The site on this SMI1/KNR4 family protein from Lysobacter posed a mixed chemical problem. Acidic side chains (aspartate and glutamate) and exposed loop backbone needed polar partners, while nearby aromatic and aliphatic side chains offered nonpolar surface. A binder covering them displaces water, so it has to replace the hydrogen bonds that water made.

Target sequence: MGFKEDLLQTGLVVEQEIEGCSQEEVDALAKSIGRPLPKAYVEFLLAMGRKAGDFMAGTDTFWRHLSWLQKTAERLVAERSAAPLPESAFVFYMHQGYEFGYFLLDEGDDPPVYQFVTMKARSERVTDSLTGYFNEMLKLFRE

Starting binder, a nanobody: DVQLQASGGGSVQAGGSLRLSCVASQNIFLFYYTGWYRQVPGSQRERVALIYDDTTRLAGSVEGRFTISRDNAKNSIYLQMNNLKPEDSAVYYCRAVYYRSYWGQGTQVTVSS

Residues are numbered sequentially along each chain, not by an antibody scheme. Nothing here was measured: the complex structures were predicted, and effects on binding were estimated from their modelled interfaces.

## Mutant 1

Tyr99→Arg, in the binder's CDR3, ranked higher than the starting design. The tyrosine had hydrogen-bonded to target Tyr93 and Gln115 and rested against Tyr133. Arginine kept the bond to Gln115 and formed a salt bridge with target Glu124. Pairing with that acid probably outweighed the lost aromatic contacts, and Arg99 was carried forward.

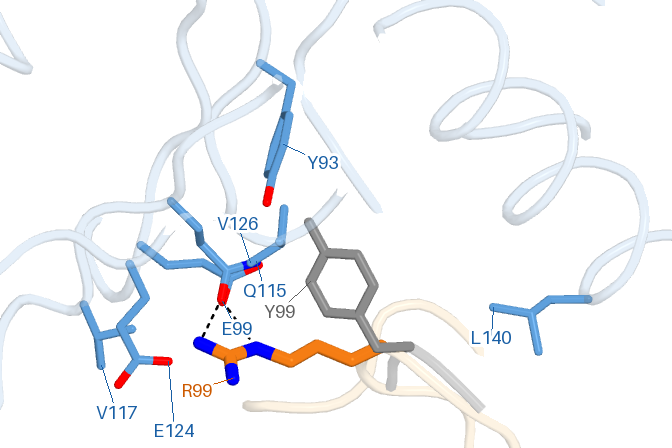
Tyr99→Arg near target Gln115 and Glu124, with the old side chain gray, the new one orange and target residues blue. Each close-up shows one of several predicted models, with close polar atoms joined by dashes; the discussion ignores those that don't recur across predictions.

## Mutant 2

Phe31→Ser + Tyr52→Phe was predicted to bind worse than the best design so far. In CDR1, either residue at 31 only grazed target His95. In CDR2, Phe52 still lay against target Ala57 and Gly58 but, lacking a hydroxyl, lost the hydrogen bond to Asp54. Binder Phe29 and Tyr33 also lost bonds, to target His95 and Asp54 respectively. The hydroxyl is a plausible cause, though it was not isolated.

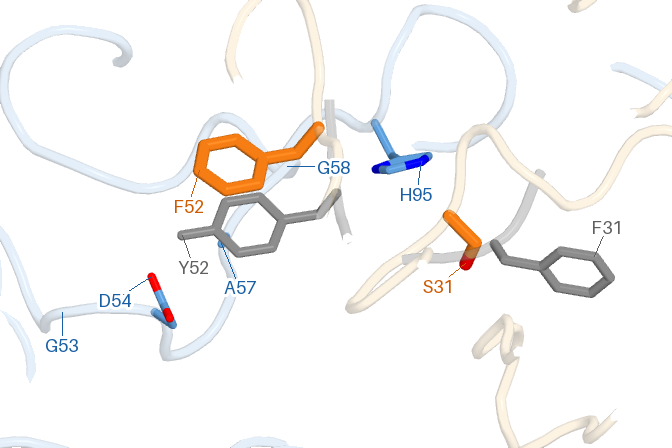
Tyr52→Phe and Phe31→Ser with target Asp54, Ala57, Gly58 and His95.

## Mutant 3

Tyr52→Ser + Arg57→His + Arg95→Tyr ranked far lower, and the binder could not be placed reliably. Binder Tyr52 and Arg57 had held target Asp54 by a hydrogen bond and a salt bridge, while Arg95 in CDR3 had bonded to the backbone of target Leu140 and Glu143. Serine is short and neither other replacement is reliably positive, so both acidic patches may have lost partners.

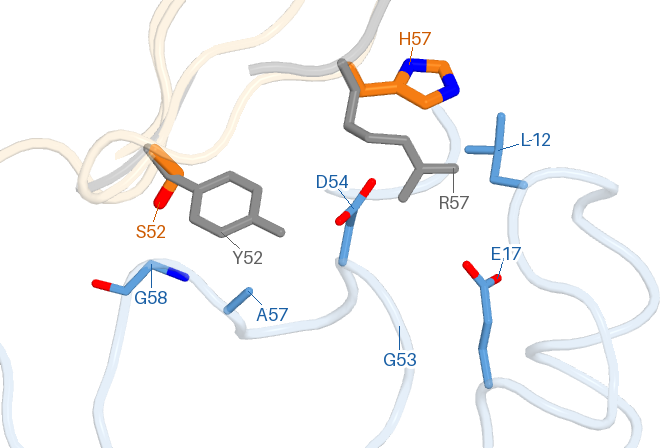
Tyr52→Ser and Arg57→His, laid onto the earlier design's pose, near target Asp54, Ala57 and Gly58.

## Mutant 4

With Tyr33→Leu + Ser101→Pro, predicted binding was far worse. Tyr33, in CDR1, had hydrogen-bonded to the backbone of target Asp54 and Met56. Leucine offered only nonpolar contact with target Leu140 and Phe141, and Pro101 in CDR3 also settled against Leu140. Binder residues 29 and 30 lost their backbone bonds to target His95. The added hydrophobic contact apparently could not replace the polar anchoring.

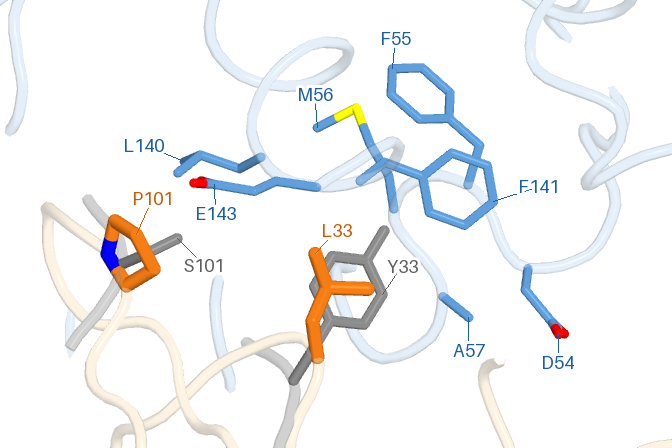
Tyr33→Leu and Ser101→Pro with target Asp54, Met56, Leu140 and Phe141.

## Mutant 5

Phe29→Gly + Val97→Leu ranked higher and became the best design so far. Glycine in CDR1 gave up a backbone bond to target His95 and ring contact with target Tyr98. Leu97 in CDR3 met target Leu140, as valine had. Binder Tyr33 gained a bond to the target Ala57 backbone, while Tyr32 and Arg95 shed some contacts. The loops may have seated better, but the contacts do not clearly explain the gain.

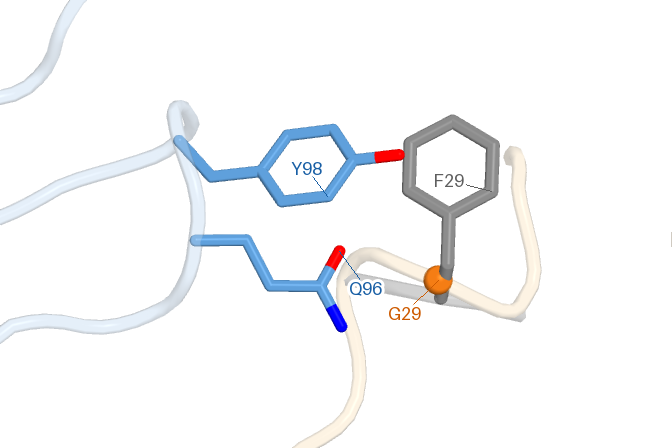
Phe29→Gly beside target Gln96 and Tyr98.

## Mutant 6

Leu30→Val + Asp53→Gly + Arg57→Tyr was predicted to bind far worse, with no dependable binding position. Binder Leu30 had lain against target Tyr98 and bonded through its backbone to His95, while Asp53 in CDR2 hardly reached the target. Losing the Arg57 salt bridge to target Asp54 is a likely contributor, but shortening residue 30 could also have mattered.

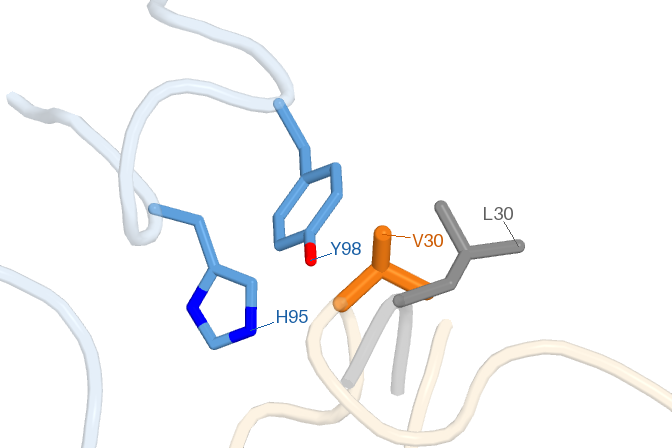
Leu30→Val beside target His95 and Tyr98.

## Mutant 7

Gly29→Phe + Tyr33→Val + Tyr98→Gly ranked far lower, and its placement was uncertain. Phe29 had been tolerated in earlier designs, which points toward the tyrosines. Valine cannot make binder Tyr33's bonds to the target loop, and glycine removed both the ring and the hydroxyl with which binder Tyr98, in CDR3, had engaged target Glu99.

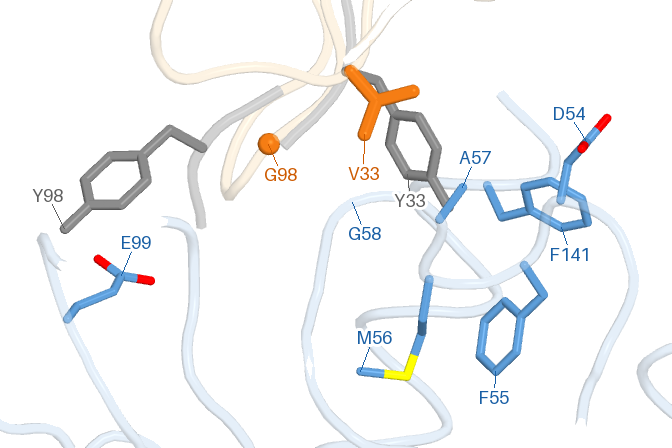
Tyr33→Val and Tyr98→Gly with target Asp54, Met56, Ala57 and Glu99.

## Mutant 8

Predicted binding was far worse for Phe31→Gln + Arg57→Asn, which gave no trustworthy complex. Binder Phe31 had only brushed target His95, whereas Arg57 had paired with target Asp54. Short, neutral asparagine cannot form that salt bridge. This seems the simpler explanation, although Phe31 may have helped shape CDR1.

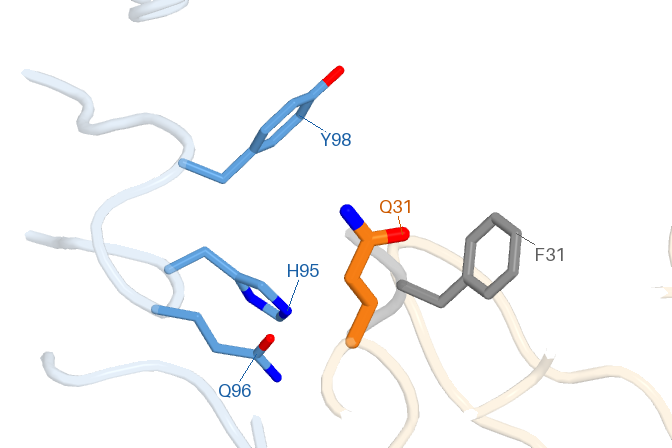
Phe31→Gln near target His95, Gln96 and Tyr98.

## Mutant 9

Asn27→Arg ranked about level with the best design so far and was not kept. This CDR1 asparagine had hydrogen-bonded to target Tyr98, which arginine only skimmed. The bond evidently added little, and the new charge found no acidic partner.

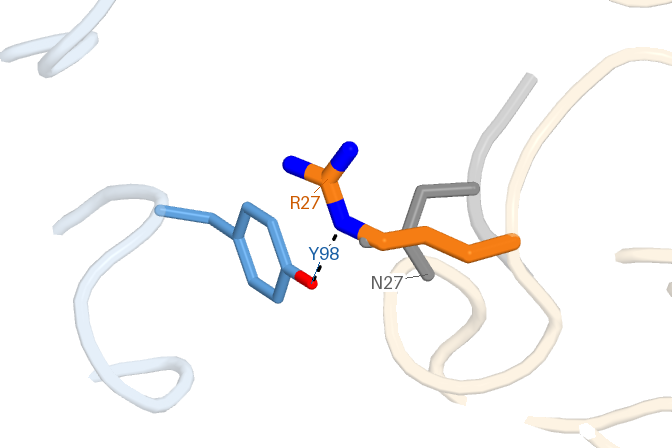
Asn27→Arg beside target Tyr98.

## Mutant 10

Tyr33→Asp + Tyr52→Phe + Arg99→Tyr ranked far lower, with no convincing fit. The changes removed the binder hydroxyls that had bonded to the target loop around Asp54, along with the salt bridge to target Glu124. Aspartate also brought negative charge toward an acidic loop. Any of these could have contributed.

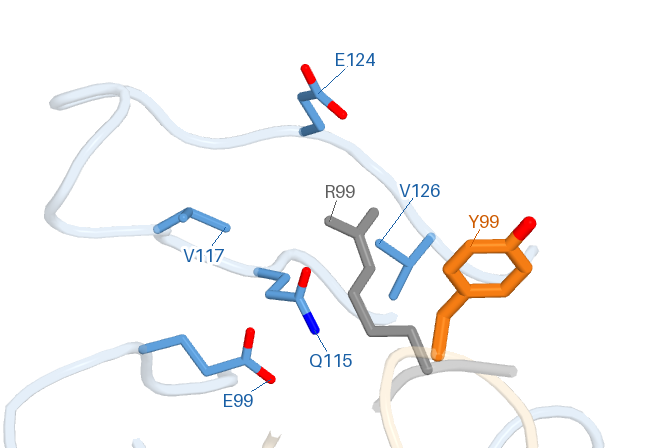
Arg99→Tyr with target Glu99, Gln115 and Glu124.

## Mutant 11

Gly29→Asn left predicted binding essentially unchanged, and glycine stayed. Where glycine had made only glancing contact, binder Asn29 formed backbone hydrogen bonds to target His95 and Gln96 and leaned against target Tyr98. Extra contacts thus did not guarantee a higher rank, perhaps because exposed polar groups do nearly as well with water.

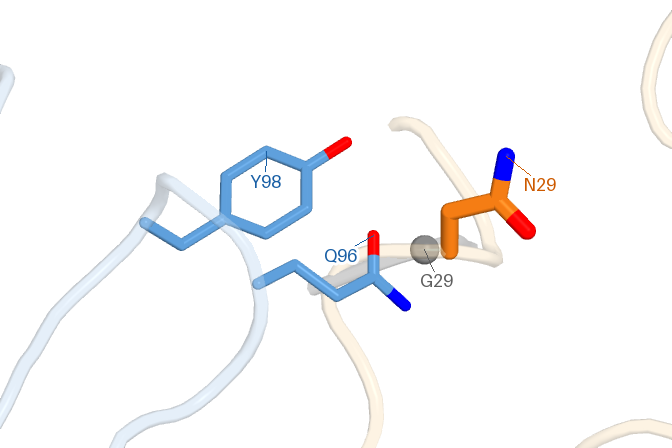
Gly29→Asn beside target Gln96 and Tyr98.

## Mutant 12

Asn27→Leu + Leu30→Asn ranked lower. Binder Leu27 lost the hydrogen bond to target Tyr98, while Asn30 kept leucine's contacts with target His95 and Tyr98. Binder Tyr32 gained a bond to target Tyr93. Since mutant 9 lost the bond from residue 27 harmlessly, the cost may lie in setting a polar amide against the Tyr98 ring.

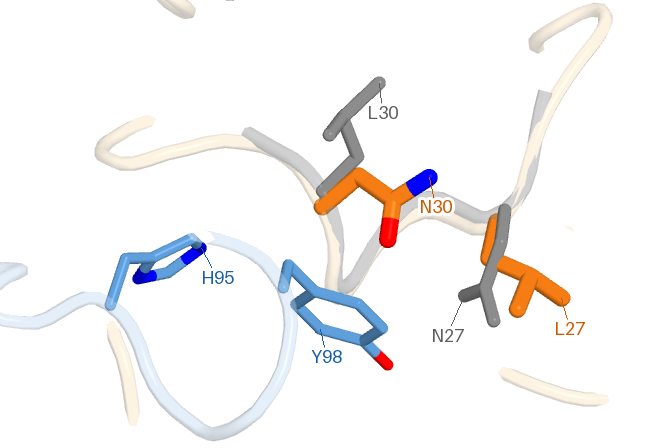
Leu30→Asn and Asn27→Leu with target His95 and Tyr98.

## Mutant 13

Tyr33→Asn + Leu97→Phe + Arg99→Tyr was predicted to bind far worse, and its orientation was unresolved. Binder Asn33 was probably too short to bond to the target backbone as tyrosine had, and Phe97 may have crowded target Leu140. Tyr99 again removed the charge facing target Glu124. These effects could not be separated.

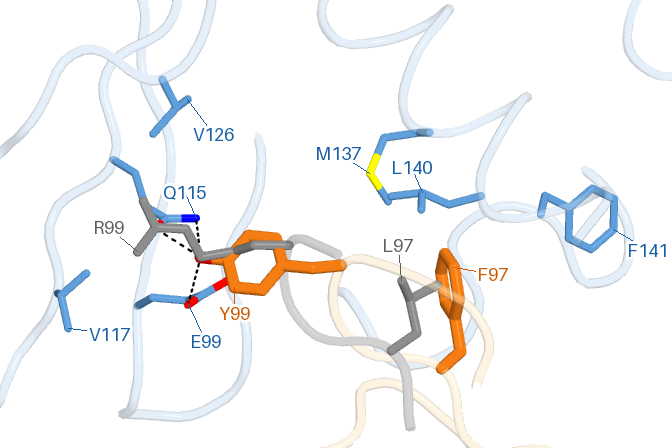
Arg99→Tyr and Leu97→Phe with target Glu99, Gln115, Leu140 and Phe141.

## Mutant 14

Arg95→Leu, on its own, ranked far lower. The binder's arginine had hydrogen-bonded to the target Leu140 backbone and formed a salt bridge with Glu143, the last residue of the target sequence. Leucine made no lasting contact, and a new one between binder Tyr32 and target Met137 did not compensate. This position appears to need reach and positive charge.

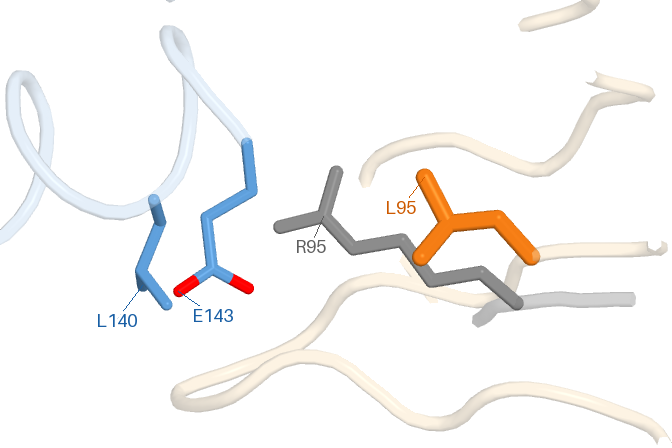
Arg95→Leu beside target Leu140 and Glu143.

## Mutant 15

Tyr33→Asp + Arg100→Tyr + Ser101→Glu ranked far lower and could not be positioned with confidence. In CDR3, Arg100 had scarcely met target Leu140, but Ser101 had hydrogen-bonded to target Glu143. Besides removing Tyr33's bonds, the changes added acids and took away a positive charge, which probably caused repulsion near target Asp54 and Glu143.

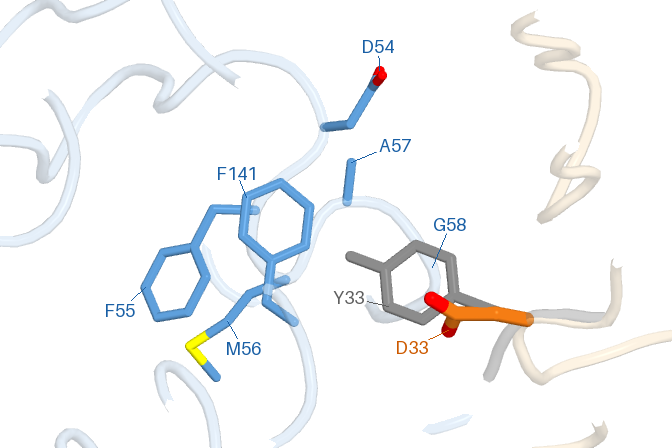
Tyr33→Asp, laid onto the earlier design's pose, near target Asp54, Met56 and Ala57.

## Mutant 16

Tyr52→His was predicted to bind worse. Histidine kept the hydrogen bond to target Asp54 and contact with Ala57, but no longer covered Gly58. Binder Tyr33 came against Asp54, while Tyr32 lost close contact with target Glu99. Together with mutant 2, this suggests that position 52 benefits from both tyrosine's size and its hydrogen-bond donor.

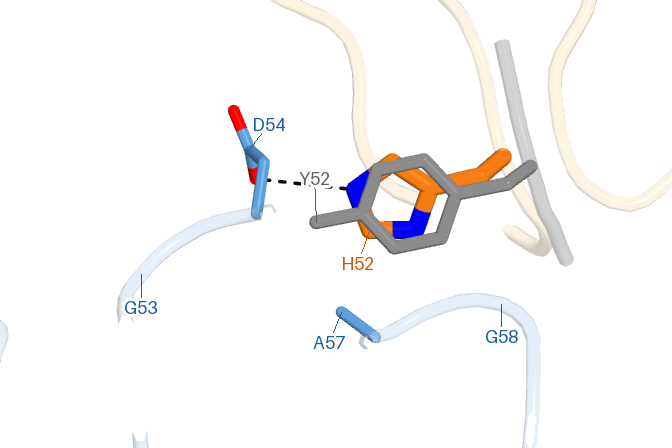
Tyr52→His with target Asp54, Ala57 and Gly58.

## Mutant 17

Ile28→Leu + Thr34→Met + Asp53→Ser ranked higher, and all three changes were kept. Binder residues 28 and 34, in CDR1, made no persistent target contact before or after. Asp53 had lightly touched target Ala57 and Gln96, and serine stood clear. Direct contacts do not explain the gain, though removing an acid near an acidic surface or adjusting loop shape might.

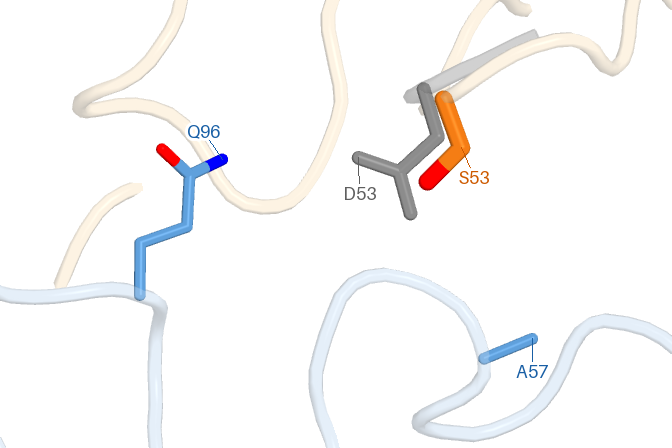
Asp53→Ser near target Ala57 and Gln96.

## What this target wants from a binder

Mutant 17 was the best design overall and ranked far higher than the start. It carried Ile28→Leu + Phe29→Gly + Thr34→Met + Asp53→Ser + Val97→Leu + Tyr99→Arg, and its interface was predicted with confidence.

Final sequence: DVQLQASGGGSVQAGGSLRLSCVASQNLGLFYYMGWYRQVPGSQRERVALIYSDTTRLAGSVEGRFTISRDNAKNSIYLQMNNLKPEDSAVYYCRALYRRSYWGQGTQVTVSS

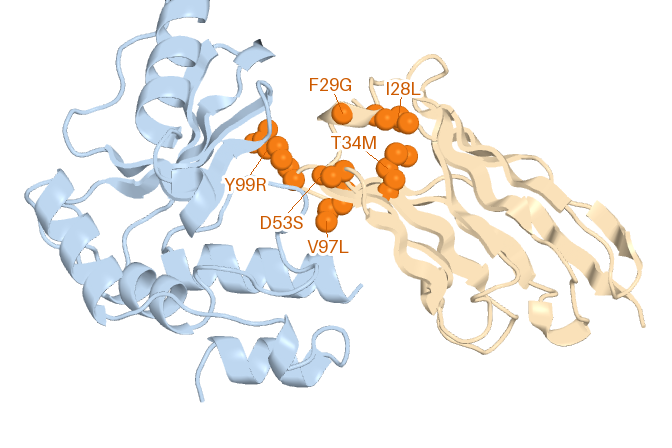
The final complex, with the target pale blue, the binder pale orange and side chains that differ from the start as orange spheres.

The predictions favored arginines facing the target's acids: binder Arg95 at Glu143, Arg99 at Glu124 and, in the final model, Glu99, and Arg57 at Asp54. They also favored tyrosines at binder positions 33 and 52, bonding to the target loop backbone and the Asp54 region. Single changes supported Arg95, Arg99 and Tyr52, whereas Tyr33 and Arg57 were only replaced in combinations.

In the final model, binder Tyr32 and Tyr98 bonded to target Glu99, and Tyr37 and Ser101 to Glu143. Leucines at binder positions 30 and 97 covered target Tyr98 and Leu140, while positions 27 and 29 tolerated some variation. The predictions argued against removing the paired positive charges, shrinking the anchoring tyrosines or stripping their hydroxyls, and adding acids opposite the target's own.